Side-chain requirements for a nanobody against a Brevibacterium ATP-binding protein

A surface that mixes hydrophobic side chains with charged and polar groups poses a double problem: a binder must cover the former without depriving the latter of hydrogen bonds. The site considered here, on an ATP-binding protein from Brevibacterium, spreads such a mixture over helix, strand and loop.

The target sequence, possibly one domain of the protein, was: MEIKIGITQSTREITVESDLDAQQLKELVDSALTNRTPLVLEDGQRRVVVPADSIAYVDSGPSTQGRVGFGIS

The starting binder, a 125-residue nanobody (VHH), was: QVQLVESGGGSVQAGGSLRLSCAASGNISRINIMGWFRQGPGKEREGVASILLAYGTPYYTDSVKGRFTISQDNAKNTIYLQMNSLKPEDTAMYFCAGRAAASLSLRHAEWWDYWGRGTQVTVSS

Computed backbone of the complex, before any changes:
């Protein structure tokens, strides 16, 4: 799935491709917020660490890794 | 100090079952995720299953889905791996691992913080 993390006080959004399902993601986020520990997601060689206080929202959906078209005319 | 001790390995015929245990001791309050990795002859160590201890949330590599079940007993600081419908390709040294990071990913064994010594599982045809 594609996971998007919104950051407080920022318009920037972090995008992570993950093998998690929706329930797994919800429980990881719940754990991070409840325990006030960082949410950590891993994407290939990238490790994304988000402090619990910085999470504005978490959005997930199908992967959108299709190619952008070449139609430049 | 964190110590992880595996048990339950052994030999079994294909189609059989085994249950592995991993007991954690020491300064374990920092561990958020525990899991199982395995290394077969001439192969790299690969992730098998992980569990988020706070919720019992499991994660599995594709090759074991439907056959293996990871579980926990937090009162005993122990996780289990129930291995059913075992195949010869499941033969490996099985390692318990732990990490402070709240991540279920099995892609990078080198990013896990704590390791047991391993327990051998041998599945004969």
């Amino acid at each position: 799935m594609e996971i998007k993390i919104g950051i407080t006080q920022s318009t920037r959004e972090i995008t992570v491709e993950s093998d998690l399902d929706a329930q797994q993601l919800k429980e990881l986020v719940d754990s991070a917020l409840t325990n006030r520990t960082p949410l950590v997601l891993e994407d290939g060689q990238r490790r994304v660490v988000v402090p619990a206080d910085s999470i504005a929202y978490v959005d997930s959906g199908p992967s959108t890794q299709g190619r952008v078209g070449f139609g430049i005319s | 100090q964190v110590q992880l001790v595996e048990s339950g390995g052994g030999s079994v015929q294909a189609g059989g079952s085994l249950r592995l245990s991993c007991a954690a001791s020491g300064n374990i309050s920092r561990i958020n995720i525990m899991g199982w990795f395995r290394q077969g002859p001439g192969k790299e160590r690969e992730g098998v299953a992980s569990i988020l201890l706070a919720y019992g949330t499991p994660y599995y590599t594709d090759s074991v889905k439907g056959r293996f079940t990871i579980s926990q007993d937090n009162a005993k600081n122990t996780i289990y791996l129930q291995m059913n419908s075992l195949k010869p390709e499941d033969t490996a040294m099985y390692f318990c691992a732990g990490r402070a990071a709240a991540s279920l990913s099995l892609r990078h064994a080198e990013w896990w913080d704590y390791w047991g010594r391993g327990t051998q599982v041998t599945v004969s045809s």

Numbering is sequential along each chain and follows no antibody scheme. All structures and effects on binding were computed predictions, presumably reasonable estimates, and none was measured. Each trial was made on, and compared with, the best design so far, called the reference. The first reference was the starting nanobody, which could not be placed on the target with confidence.

In trial 1, W111H in CDR3 greatly improved predicted binding. The nanobody took up a defined pose, with His111 hydrogen-bonded to and lying against target Arg47. The smaller imidazole, which can accept a hydrogen bond, may have suited the arginine better than a bulky indole. This variant became the reference.

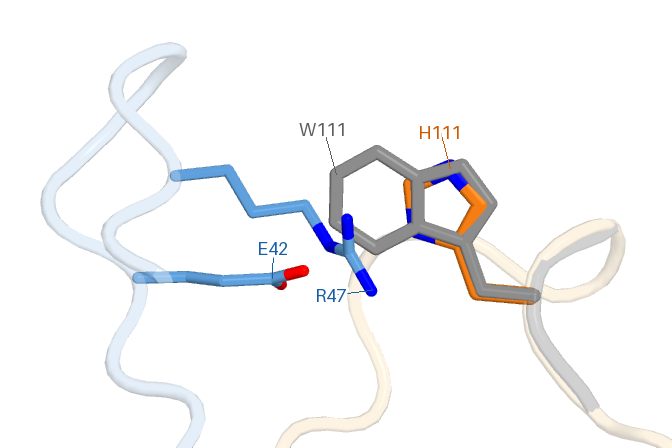
W111H near target Glu42 and Arg47, with the old binder laid onto the new pose, the old side chain gray, the new one orange and target residues blue. Throughout, dashed lines are the polar contacts of just the one model drawn; the discussion ignores those that don't recur across predictions.

Trial 2 introduced A54Q/G56S in CDR2, and predicted binding improved. Ala54 had made no steady contact, whereas the longer Gln54 grazed target Ser31, Thr34 and Asn35, polar neighbours compatible with an amide. Position 56 had no lasting contact as either residue. Neither substitution could be credited separately, and both were carried forward.

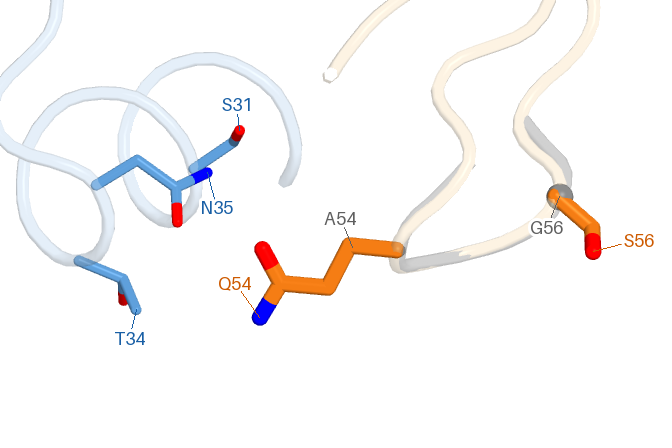
A54Q/G56S with target Ser31, Thr34 and Asn35.

With S103I/S105N in CDR3, trial 3 sharply reduced predicted binding. In the reference, binder Ser103 hydrogen-bonded to the backbone of target Val40, and binder Ser105 to target Glu42. The variant had no reliable pose, perhaps because larger side chains did not fit so close to the strand, and it was discarded.

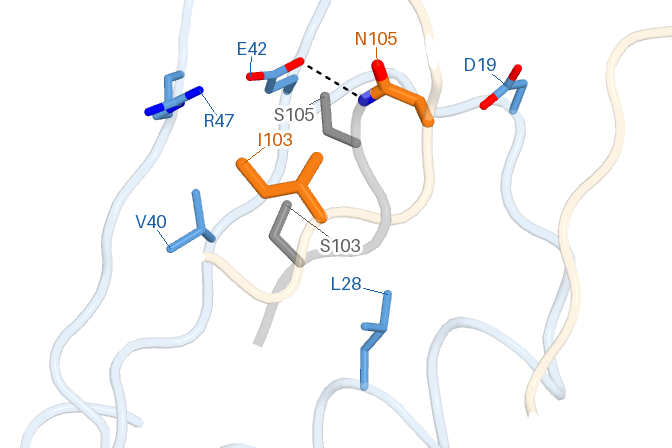
S103I/S105N with target Asp19, Leu28, Val40, Glu42 and Arg47.

Trial 4 tested I33T in CDR1, which greatly reduced predicted binding. Ile33 had brushed target Leu28, a contact the smaller, more polar threonine did not keep, and binder Ala102 lost its packing against target Leu39. New hydrogen bonds from binder Gln54 to target Ser31 and Asn35 did not compensate. The isoleucine may have supported the hydrophobic part of the interface more than its slight contact suggested.

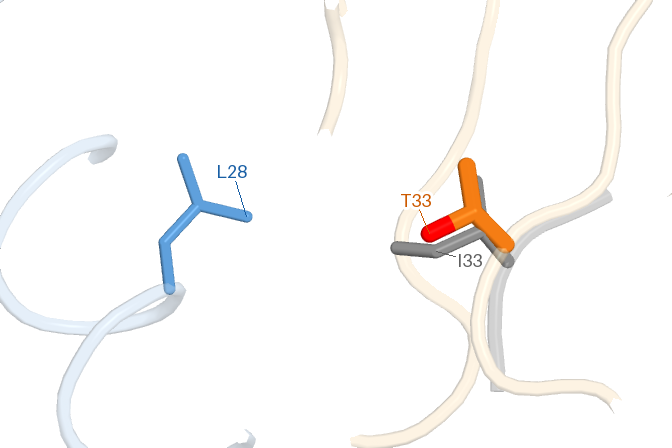
I33T with target Leu28.

In trial 5, Q54N/H111Q left predicted binding much reduced. Asn54 still skimmed target Ser31 and Asn35, and Gln111 kept both the hydrogen bond and the packing with target Arg47, so the local contacts explained little. Elsewhere new hydrogen bonds formed, but binder Leu52 came away from target Ser31 and binder Tyr59 from target Leu20, possibly a poor exchange.

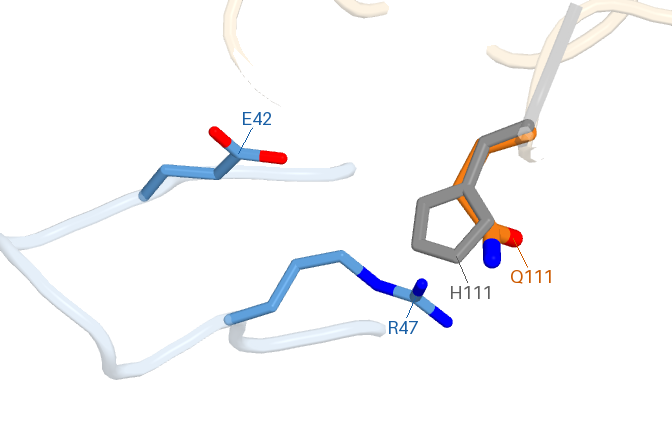
H111Q with target Glu42 and Arg47.

Trial 6, S105G in CDR3, improved predicted binding. Glycine gave up the serine's hydrogen bond to target Glu42 and made only slight contact, but the backbone of binder Leu106 now bonded to that glutamate. Binder Ala102 also gained packing against target Leu28, and binder Leu104 against target Gln24. Removing the side chain probably let the loop settle more closely. S105G joined the reference.

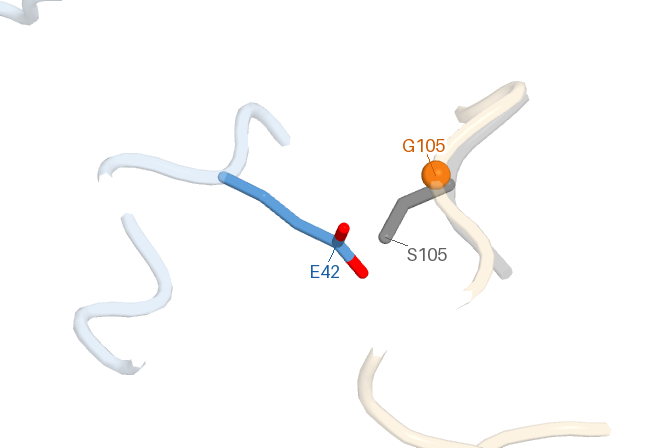
S105G with target Glu42.

Q54L/G105S followed in trial 7 and strongly reduced predicted binding. Leu54 rested against target Ser31 and Thr34, and the restored Ser105 regained its bond to target Glu42. However, the backbones of binder Leu106 and Arg107 lost their bonds to that glutamate, and binder Leu104 left target Gln24. This fitted the proposed role of glycine, although the leucine may also have contributed.

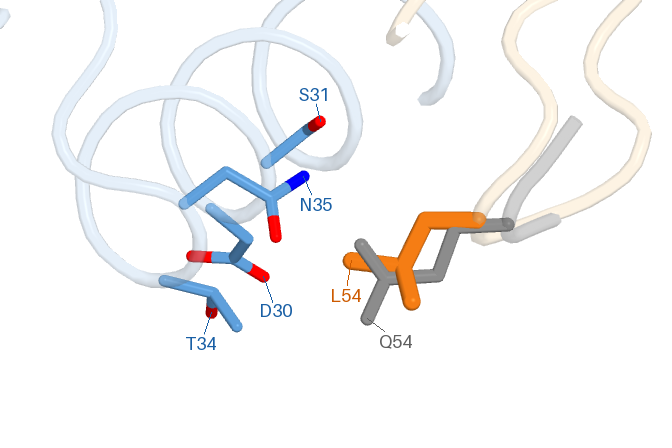
Q54L with target Asp30, Ser31, Thr34 and Asn35.

Trial 8 placed lysines in CDR2 and CDR3, Y59K/R107K, and predicted binding fell steeply. Tyr59 had hydrogen-bonded to target Asp19 and lain against both it and Leu20. Lys59 formed a salt bridge with the aspartate and still touched the leucine. Lys107 kept the backbone bond to target Glu42 but lost the arginine's packing against Glu42 and Gly44. The bond from binder Asn32 to target Asn35 also disappeared. The new charge pair apparently could not offset these losses.

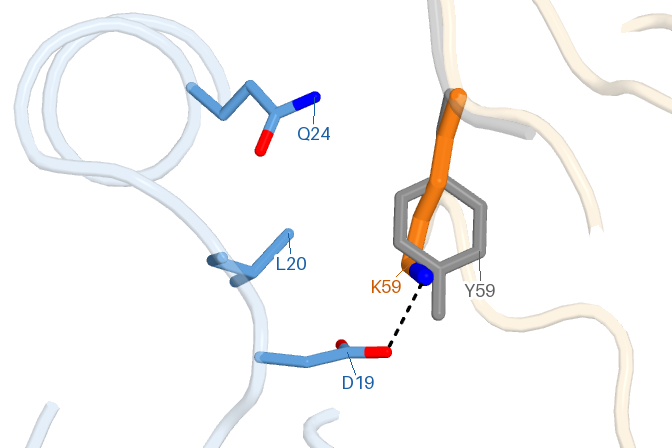
Y59K with target Asp19, Leu20 and Gln24.

In trial 9, L106R in CDR3 greatly reduced predicted binding. Leu106 had engaged target Glu42 through its backbone, which arginine could in principle have done while adding a complementary charge. Yet no dependable pose emerged. The contacts did not explain this, though the leucine may have helped shape the loop.

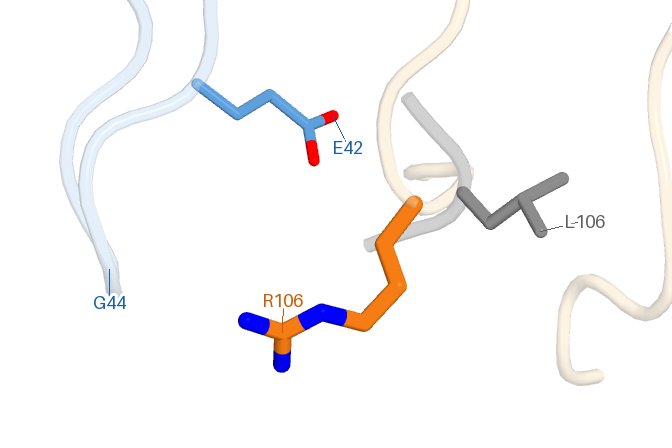
L106R with target Glu42 and Gly44.

Trial 10, L52D/A101L, brought a large reduction in predicted binding. Leu52 in CDR2 had covered Glu27, Leu28 and Ser31 on the target helix, while Ala101 in CDR3 had lightly touched target Thr37, Pro38 and Val40. The variant could not be confidently positioned. A carboxylate beside a glutamate and a leucine was a plausible cause, as was crowding at binder position 101.

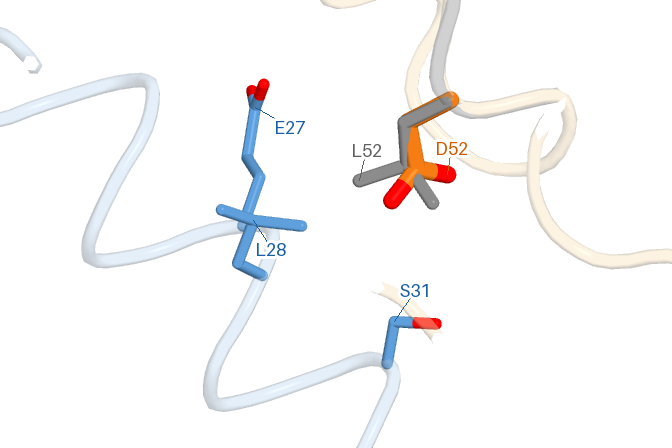
L52D with target Glu27, Leu28 and Ser31, the variant laid onto the earlier design's pose.

After N32S in CDR1, in trial 11, predicted binding was markedly reduced. Asn32 had hydrogen-bonded to target Asn35, whereas serine, probably too short to reach, made no steady contact. The bond from binder Ser103 to the backbone of target Val40 was lost too, suggesting that the effect spread to CDR3.

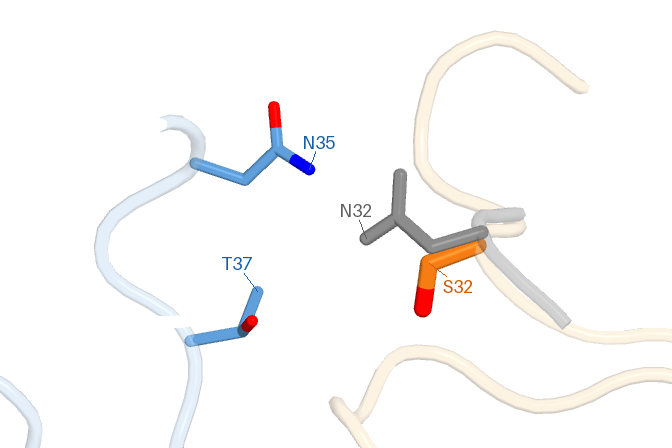
N32S with target Asn35 and Thr37.

Trial 12 made the CDR3 substitution L104Y and greatly reduced predicted binding. Tyrosine kept the leucine's contacts with target Gln24 and Leu28 and also reached Leu20. But binder Leu106 lost its backbone bond to target Glu42, and binder His108 lost both its packing on that glutamate and its bond to the backbone of target Gln45. The larger ring seemed to gain local contact by displacing the rest of the loop.

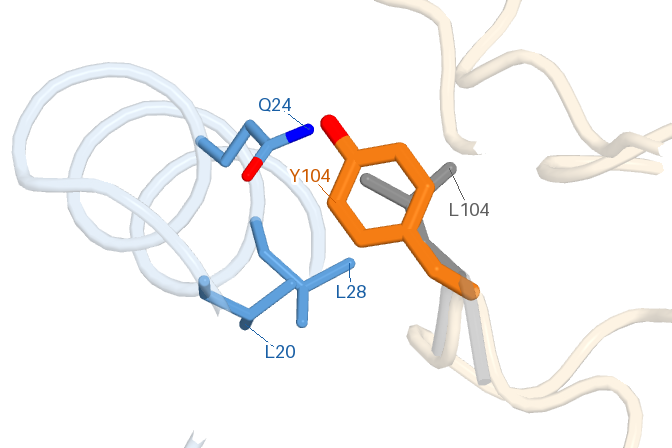
L104Y with target Leu20, Gln24 and Leu28.

In trial 13, S103I alone reduced predicted binding by a wide margin. Isoleucine lay against target Val40 and Glu42 but had no hydroxyl to bond with the Val40 backbone, and binder Ala102 lost its packing with target Leu39. The exposed strand backbone appeared to favor a small polar partner, which may also partly account for trial 3.

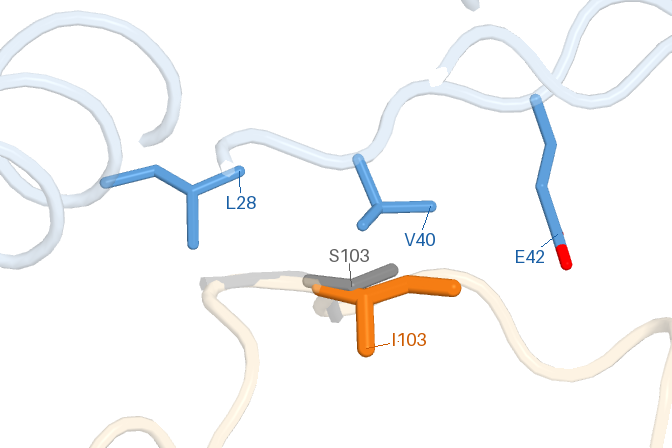
S103I with target Leu28, Val40 and Glu42.

Trial 14 examined T57V/R107E, for which predicted binding was severely reduced. Thr57 in CDR2 had touched target Gln24 and hydrogen-bonded to Glu27, and binder Arg107 had lain along target Glu42 and Gly44. The variant lacked a trustworthy pose. Valine removed a hydroxyl and glutamate brought negative charge toward an acidic residue, so either could have been responsible.

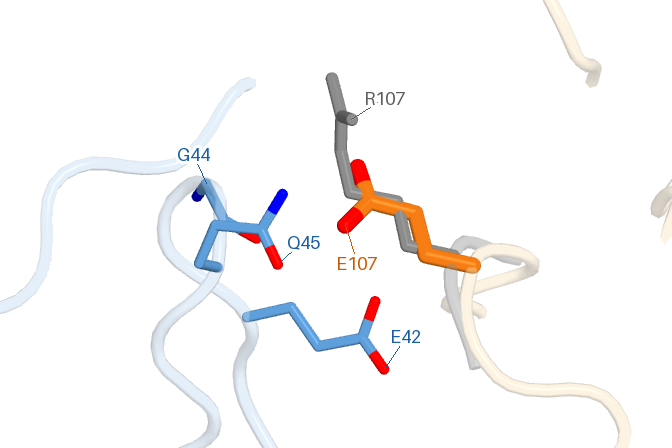
R107E with target Glu42, Gly44 and Gln45.

P58Q/A102I, in trial 15, strongly reduced predicted binding. Position 58 in CDR2 kept its backbone bond to target Gln24. Ala102 had nestled among target Leu28, Ala32 and Leu39 while pairing its backbone with those of Pro38 and Val40. Ile102 gained contact with target Ser31 but lost the Leu39 packing and the Pro38 bond, as though its bulk held the loop off the strand. Binder Gln54 gained hydrogen bonds while binder Asn32 lost its own. The effects of the two substitutions were not separated.

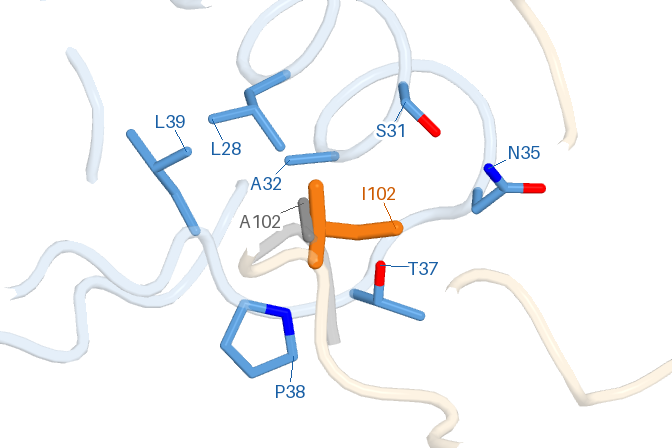
A102I with target Leu28, Ser31, Ala32, Asn35, Thr37, Pro38 and Leu39.

Trial 16 applied Q54L/H111Y, and predicted binding was greatly reduced. Leu54 pressed on target Ser31, which glutamine had only grazed, and Tyr111 lay against target Arg47 as histidine had. Binder Ala102 and Leu104, however, lost their packing with target Leu39 and Gln24, respectively. Either substitution may have shifted the seating of CDR3.

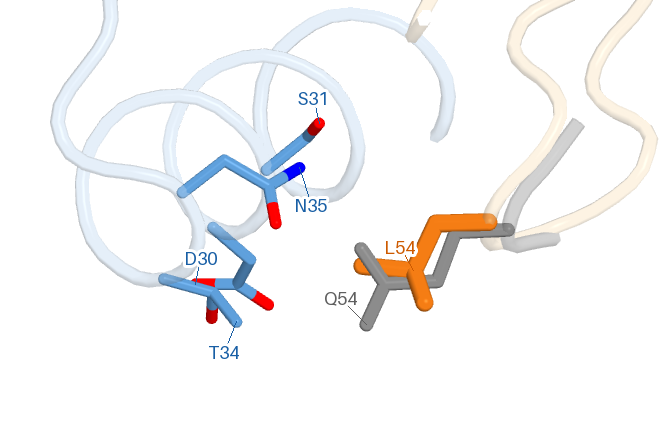
Q54L with target Asp30, Ser31, Thr34 and Asn35.

The best design overall was the reference established in trial 6, carrying A54Q/G56S/S105G/W111H. Its interface was modelled with confidence, and its predicted binding was greatly improved over the start.

Its sequence was: QVQLVESGGGSVQAGGSLRLSCAASGNISRINIMGWFRQGPGKEREGVASILLQYSTPYYTDSVKGRFTISQDNAKNTIYLQMNSLKPEDTAMYFCAGRAAASLGLRHAEHWDYWGRGTQVTVSS

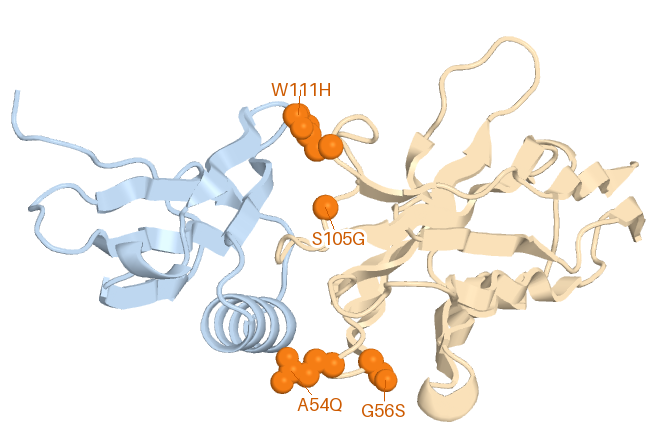
The whole final complex, with the target pale blue, the binder pale orange and side chains that differ from the start as orange spheres.

The predictions favored a CDR3 that lay close enough to the target strand to use backbone hydrogen bonds. That meant small binder residues: alanine at 102 among target Leu28, Ala32 and Leu39, serine at 103 for the backbone of target Val40, and glycine at 105, with which the backbones of binder Leu106 and Arg107 both engaged target Glu42. Binder Leu104 covered target Gln24 and Leu28, while binder His108 and His111 met target Arg47, histidine being clearly preferred to tryptophan at 111. Along the helix and adjoining loop, the favored design offered hydrophobic Leu52 to target Leu28, and hydrogen-bonding Asn32, Thr57 and Tyr59 to target Asn35, Glu27 and Asp19, respectively.

Single substitutions argued against shortening binder Asn32, making Ile33 polar, enlarging Ser103 or Leu104, or placing arginine at 106. Paired substitutions cautioned, less conclusively, against acidic residues at 52 or 107, bulk at 101 or 102, and leucine at 54. In general, the predictions favored preserving the close fit of CDR3 over adding a local contact at its expense.